# Side-chain chemistry at the strands of a Proteus mirabilis fimbrial protein

A site made largely of β-strands poses a twofold chemical problem. Its exposed backbone groups need hydrogen-bonding partners, while its side chains place greasy and charged surfaces close together, and a binder has to satisfy both at once. The site considered here belongs to a fimbrial protein from Proteus mirabilis, possibly represented by a single domain, and the binder was a 68-residue miniprotein. Nothing was measured: every structure was computed, and every statement about binding was inferred from those models.

Target sequence: MYTFSVYQIDRPGYQEQGTPIQNGEILFTPLKKILLPGEQEFFKIFYRGEADEKERYYKIIISETPLDIRNDEGKKKQPLFYPTVSLETYFVVRPKDPDFKYDLNINQGILKNTGNTYFRVLLHQNCDGDDDSEPYVFYLLPNQQIKDLRISQKSRKYIVIFDKYYSIGNCE

Starting binder sequence: GQRFDLPIYLYDAKAGKKLKAEISSNQSAELETPNVKVDVLLPAIPPSEKEKNKTSALITIPIKKLPN

Predicted starting complex, target first:
């Protein structure tokens, strides 16, 4: 059986603990659905909220729970203790007029989001475009700054927002 | 754990821009994770003054259970 929940969270990330939706801006359906192998369901979120200057973050959880299985005598079998699959993700409602701005000081290793909307930051280890090592990845909220030595390194660096990669690195 | 990150954008519908979803996921062979669809819902009639500052969207997440 699949269960569907949406919660409010304070920042982007699937690891955030959520609180119940308080203002009725979200309806979601179905709350529960049994899927047999090969079956499909469309889980839907209806959002209707203020188009204001606030950025809002929501957590989405679609979890599989074990079915209650009965034998031929109608008696309840012991539940299966196998791992279940869960989808945990988030979505962000950006401000009405998104303002993407940042301040970068490479020498001091400081990056600040001076806009009103969050973005993702990727800090690679070097300038070698053929190096496929995983970058260091984090989110930066409006008015949040970070000081990190990786920002000072000579490396490929990007901000990711609006489906675009913005190079902020100090490679030539 | 199989987890997916799904950053979803909602823009002001007056600007005529469709919302985009950013999808970040740890994919699993046990679940097919097709593209999330986000539709900005335009009102059928002009909004009232109270409703001018609201945004409506439909987020559709298709989930298909694969054979074990």
């Amino acid at each position: 059986m699949y269960t569907f929940s949406v919660y409010q969270i304070d920042r982007p990330g699937y690891q955030e603990q959520g609180t119940p939706i308080q203002n009725g801006e979200i309806l979601f359906t179905p709350l529960k659905k049994i899927l047999l192998p090969g079956e499909q369901e469309f889980f839907k979120i209806f959002y209707r909220g203020e188009a204001d200057e606030k950025e809002r973050y929501y957590k989405i959880i679609i979890s599989e729970t074990p079915l209650d299985i009965r034998n031929d005598e109608g008696k309840k079998k012991q539940p299966l203790f196998y791992p279940t699959v869960s989808l945990e993700t988030y979505f962000v409602v950006r401000p009405k007029d998104p303002d993407f701005k940042y301040d970068l000081n490479i020498n001091q290793g400081i990056l600040k989001n001076t806009g009103n909307t969050y973005f993702r930051v990727l800090l690679h280890q070097n300038c070698d475009g053929d190096d496929d090592s995983e970058p260091y990845v984090f989110y930066l909220l409006p008015n949040q700054q970070i000081k990190d030595l990786r920002i000072s390194q000579k490396s490929r660096k990007y901000i990711v927002i609006f489906d675009k990669y913005y190079s902020i690195g100090n490679c030539e | 754990g199989q987890r997916f990150d799904l950053p979803i954008y909602l823009y002001d519908a007056k600007a005529g821009k469709k919302l985009k979803a950013e999808i970040s996921s740890n994919q699993s062979a046990e679940l097919e994770t097709p593209n999330v669809k986000v539709d900005v819902l335009l009102p059928a009639i002009p909004p009232s003054e109270k409703e001018k500052n609201k945004t409506s969207a439909l987020i559709t997440i298709p989930i298909k259970k694969l054979p074990n």

The starting model met the target mainly through binder strands 1 and 5. All mutations were in the binder, and each mutant was made from, and compared with, the best design so far.

## 1. K54E and I59T

Together, K54E and I59T were predicted to diminish binding severely. In strand 5, K54 had formed a salt bridge with target E50, and I59 had packed against target I45 and F91. The mutant could not be placed reliably on the target. Glutamate would face a like charge and threonine would cover less hydrophobic surface, so either could have been responsible.

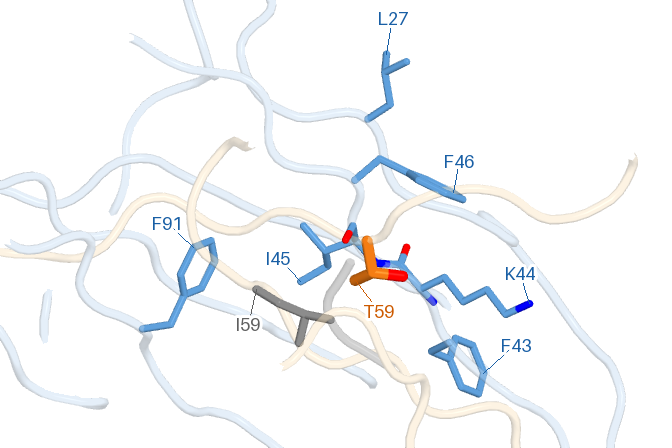
I59T overlaid on the earlier pose near target I45 and F91, with the old side chain gray, the new one orange and target residues blue. Dashes in these pictures mark polar contacts in a single prediction; a bond that most other predictions lack is treated as absent in the text.

## 2. I8W and I63H

A large loss of binding was predicted for I8W with I63H. I8, in strand 1, had no persistent target contact, whereas I63, in strand 5, lay against target F43 and I62. No dependable complex emerged. Polar histidine may have suited that greasy patch poorly, although the bulky tryptophan could also have contributed.

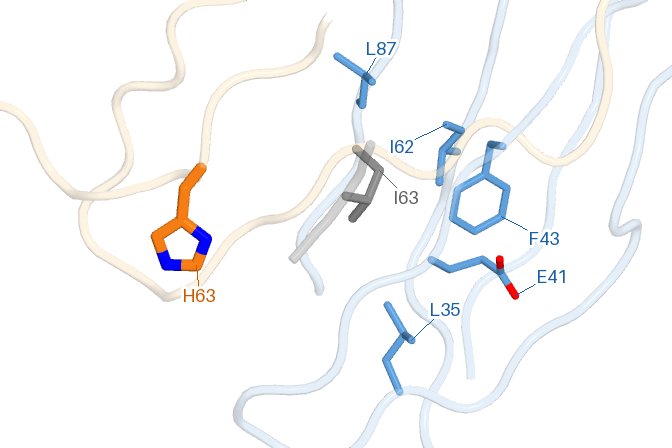
I63H overlaid on the earlier pose, with target L35, F43 and I62.

## 3. E22Q and I59R

The mutant carrying E22Q and I59R was predicted to bind far more weakly. E22, in strand 2, had only grazed target Y118. Arginine at 59 would bring a charge to target I45 and F91, a plausible reason why the binding mode became uncertain. Both polar replacements of I59 had thus accompanied large losses, though neither was tested alone.

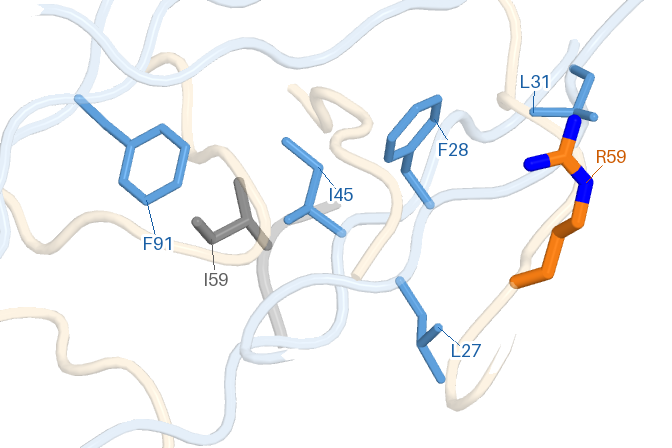
I59R overlaid on the earlier pose, with target L27, I45 and F91.

## 4. E30Y

On its own, E30Y was predicted to diminish binding sharply. E30 sat in strand 3 without a lasting target contact, and the tyrosine mutant had no trustworthy placement. The contacts did not explain this result.

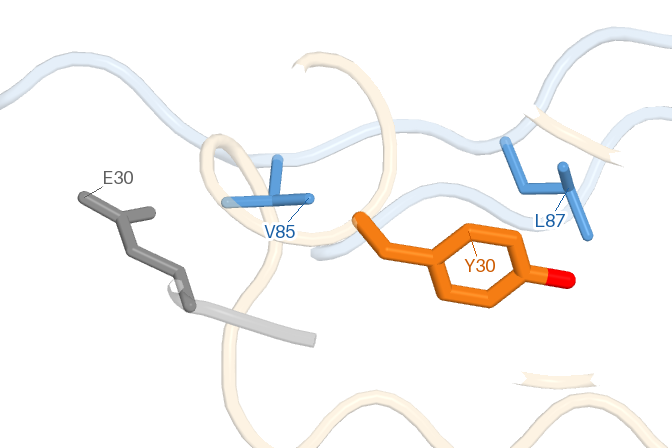
E30Y overlaid on the earlier pose, with target V85 and L87.

## 5. Q2L and L10F

Combining Q2L with L10F greatly diminished predicted binding. Q2, in the N-terminal loop, had brushed target V85, S86 and L87, while L10 in strand 1 rested on target V93. The mutant's position was unresolved, and the effects of losing a polar amide and adding a rigid ring could not be separated here.

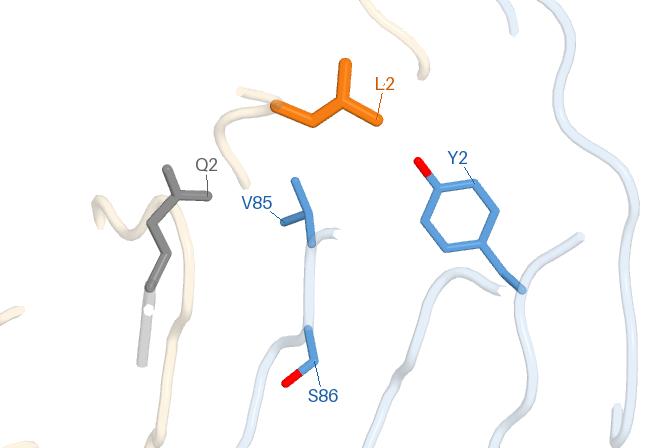
Q2L overlaid on the earlier pose, with target Y2, V85 and S86.

## 6. K14E and A57M

Predicted binding was essentially unchanged by K14E and A57M. Loop position 14 made no regular target contact with either charge. In strand 5, methionine kept the backbone hydrogen bond from position 57 to target Y47 and added packing against that residue, while binder E22 gained a salt bridge to target R120. The extra contacts brought no net benefit, and the mutations were not retained.

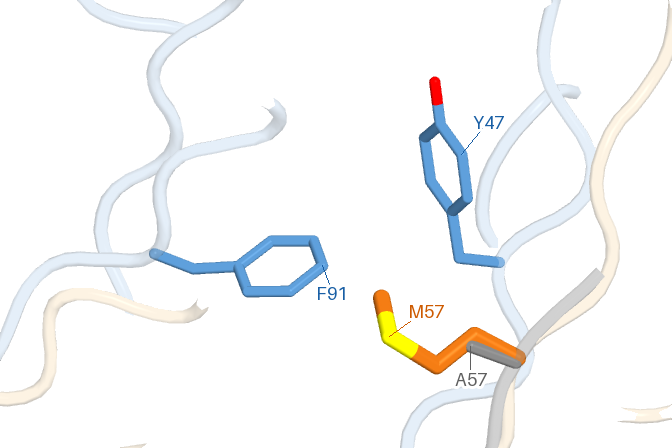
A57M beside target Y47 and F91.

## 7. I61V and K64Q

I61V and K64Q, both in strand 5, were predicted to diminish binding heavily. I61 had packed against target I60 and I62, and K64 against target Q40. The mutant yielded no convincing arrangement. Valine, shorter by one carbon, might have left the hydrophobic surface underfilled, but the loss of lysine's charge was another possible cause.

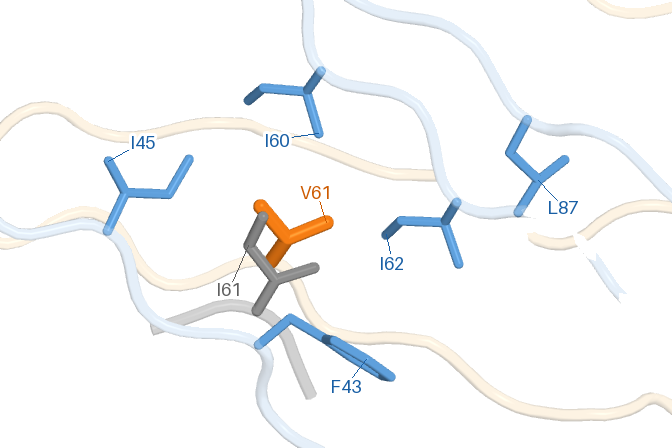
I61V among target F43, I45, I60, I62 and L87.

## 8. R3K

R3K left predicted binding about where it had been. In the N-terminal loop, R3 had formed a salt bridge with target E88 and hydrogen-bonded to the backbone of target Y14, while lying near the like charge of target K59. Lysine held none of these contacts consistently, suggesting that they contributed little overall. The mutation was not kept.

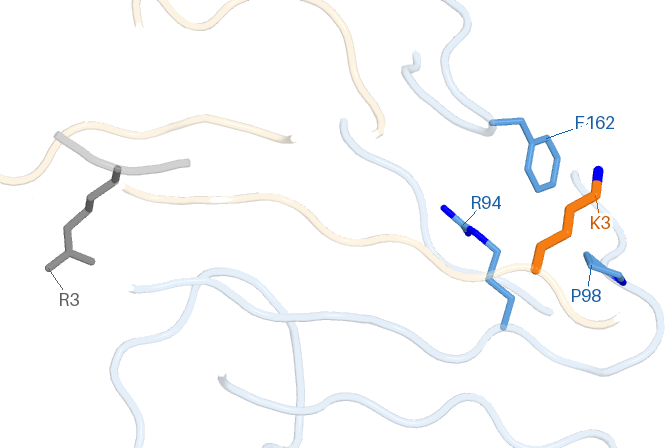
R3K, with the old binder overlaid on the new pose near target R94, P98 and F162.

## 9. R3N and D12A

Pairing R3N with D12A was predicted to diminish binding. D12, in strand 1, had no stable target contact, and the mutant's placement was doubtful. Because R3K had shed the arginine's contacts without penalty, their loss was an insufficient explanation. The positive charge at position 3, or a role for D12 within the binder, might have mattered instead.

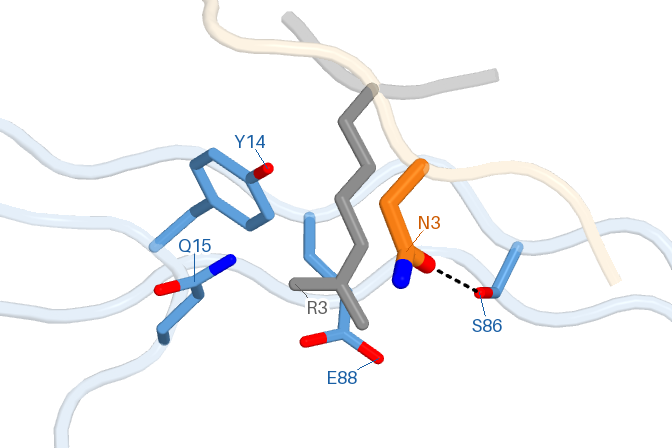
R3N near target Y14, Q15, S86 and E88.

## 10. E22K and K64E

Predicted binding fell steeply with the charge reversals E22K and K64E. E22 had been at the fringe of target Y118 and K64 against target Q40, and no reliable complex remained. Lysine at 22 might have been repelled by target R120, or glutamate at 64 by target E39. Both mutants lacking K64 had fared badly, but each carried a second mutation.

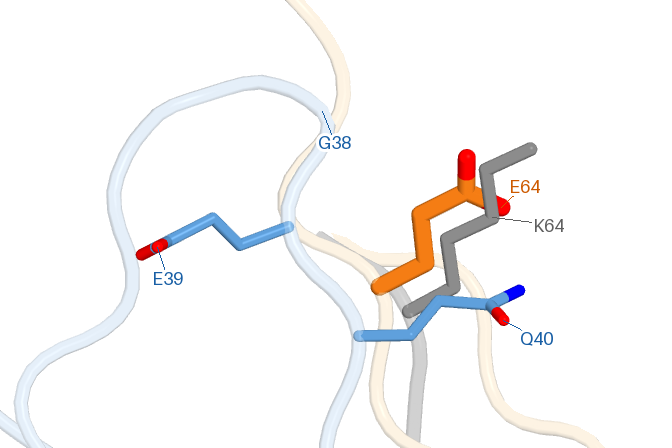
K64E beside target G38, E39 and Q40.

## 11. L10F

L10F alone was predicted to diminish binding. Leucine had packed on target V93, whereas the phenylalanine mutant could not be positioned with confidence, perhaps because the larger, flat ring fitted that space poorly. The loss was smaller than in mutant 5, suggesting that Q2L had added to the damage there.

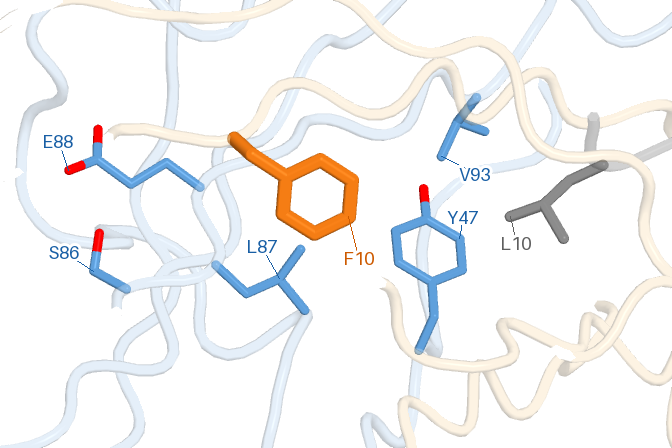
L10F overlaid on the earlier pose, with target Y47, L87 and V93.

## 12. F4L and L58N

For F4L with L58N, the prediction was much weaker binding. F4 in strand 1 had packed on target L87, and L58 in strand 5 on target K44 and F46. The models settled on no clear binding mode. Both mutations removed hydrophobic surface, and either might have loosened its strand from the target.

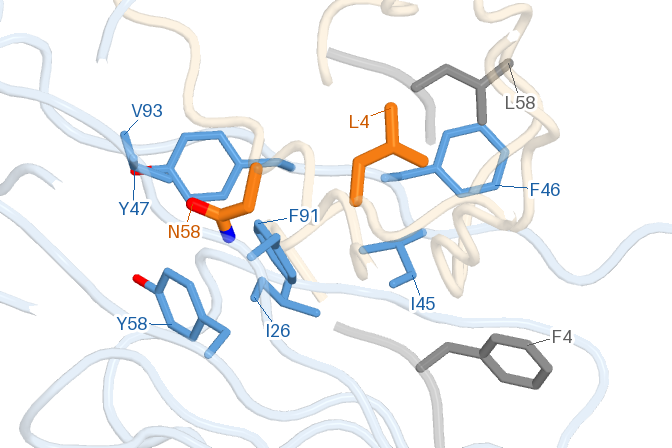
F4L and L58N overlaid on the earlier pose, with target F46, Y47, F91 and V93.

## 13. P7F and E51D

P7F and E51D were together predicted to boost binding greatly. In strand 1, P7 had simply packed on target Y90. Phenylalanine formed a backbone hydrogen bond with that residue and packed against target Y90, V92, Y118 and Y139. Proline lacks an amide hydrogen, so its replacement plausibly improved strand pairing while supplying a ring for this aromatic patch. Loop residue E51 had formed a salt bridge with target R48, which the shorter aspartate hardly reached.

The binder also shifted: Q2, R3 and F4 gained packing on target K96, R94 and F91, respectively, and I61 lost its contact with target I60. The contacts pointed to P7F as the likelier cause, although it was not isolated. Both mutations were carried forward in the new best design so far.

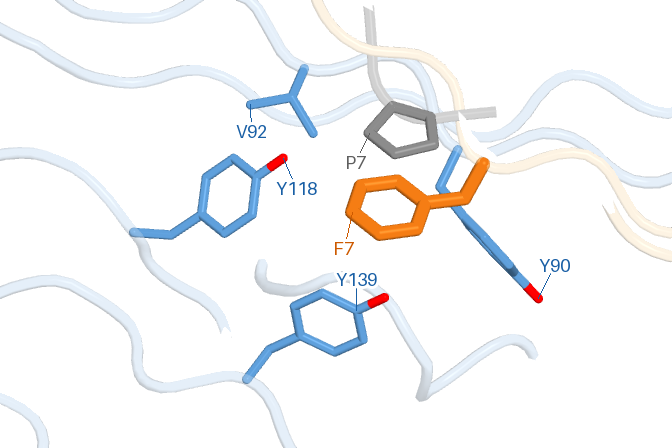
P7F among target Y90, V92, Y118 and Y139.

## 14. P62K

Adding P62K was predicted to boost binding further. Lysine packed against target Q40 and F42, just as proline had, and binder T55 gained a contact with target A51. The local contacts therefore did not explain the gain; removing proline may have let strand 5 adopt a more regular shape. This mutant became the best design so far.

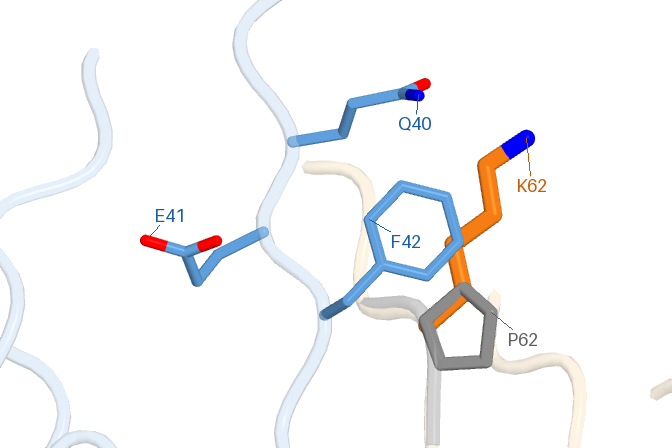
P62K beside target Q40, E41 and F42.

## 15. D5W and V36L

D5W with V36L made no appreciable difference to predicted binding. In strand 1, D5 had formed a salt bridge with target R94 and a hydrogen bond with target Y118. Tryptophan lost both but packed on R94 and preserved the backbone bond to target V92. In strand 4, leucine touched target V85 as valine had. New packing may have offset the lost polar contacts, and neither mutation was adopted.

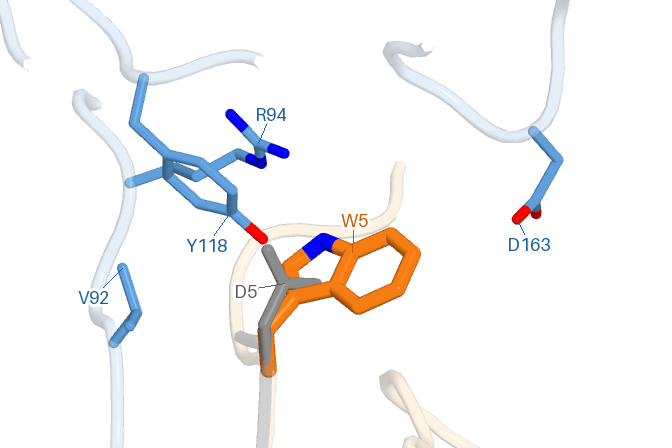
D5W near target V92, R94, Y118 and D163.

## 16. L6F

With L6F, predicted binding held steady. Leucine in strand 1 had packed on target F91, and phenylalanine extended this contact to target T89 and Y90. Binder I8 and Y9 also gained packing on target L87 and E88, respectively. The position apparently had room for a ring without needing one, and L6 was retained.

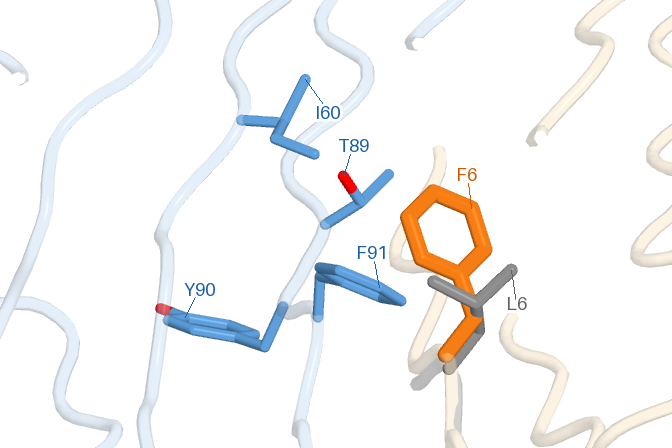
L6F with target I60, T89, Y90 and F91.

## 17. N53L and L66A

The loop mutations N53L and L66A were predicted neither to boost nor to diminish binding appreciably. Position 53 lost its backbone hydrogen bond to target A51, and neighboring K54 lost its salt bridge to target E50. L66 had only skimmed target P37 and G38, whereas alanine formed a backbone bond with G38. These exchanges at the ends of strand 5 may have balanced out, and the mutations were not carried forward.

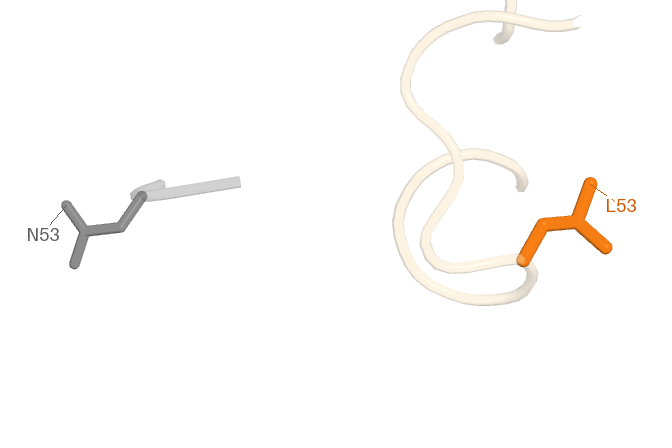
N53L, with the old binder overlaid on the new pose and no target residue near enough to be drawn.

## The best design and what the target asks of a binder

Mutant 14, carrying P7F, E51D and P62K, was the best overall. It had a confidently modelled interface and was predicted to bind far better than the starting design.

Final binder sequence: GQRFDLFIYLYDAKAGKKLKAEISSNQSAELETPNVKVDVLLPAIPPSEKDKNKTSALITIKIKKLPN

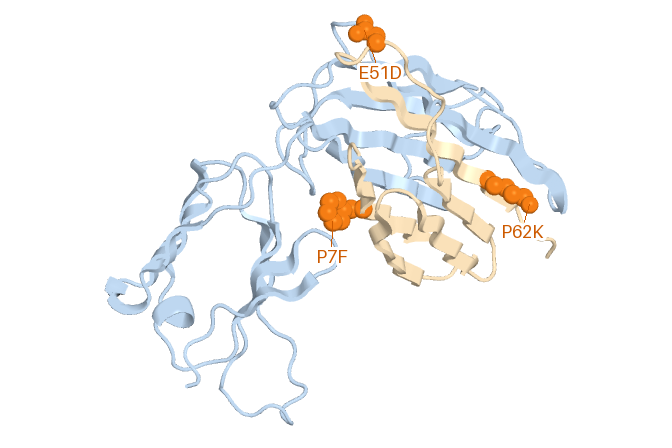
The final complex, with the target pale blue, the binder pale orange and side chains that differ from the start shown as orange spheres.

The predictions favored a binder that paired its backbone with two target strands: strand 5 along target E41 to G49, and strand 1 along target T84 to R94. Strand 1 ended up running opposite to its starting direction, with F4 on target V93 and L10 on target L87, so the early results there may not transfer to the final pose.

Hydrophobic side chains carried the center of the modelled interface. Binder I59, I61 and I63 covered target F43, I45, I62, L87 and F91, L58 lay on target F46, and position 6 accepted leucine or phenylalanine against target F91. The best design placed an aromatic ring at 7, among target Y90, Y118 and Y139, and lysine at 62 and 64, beside target Q40. Binder K65 formed a salt bridge with target E64 and binder E22 with target R120, whereas the bridges from positions 3, 5 and 54 could be lost in some mutants without a net predicted penalty.

Overall, the predictions favored avoiding proline at 7 and 62 and, in the starting pose, tyrosine at 30 and phenylalanine at 10. Less certainly, because the evidence came from paired mutations, they favored keeping K64 and keeping polar or smaller side chains out of positions 58, 59, 61 and 63.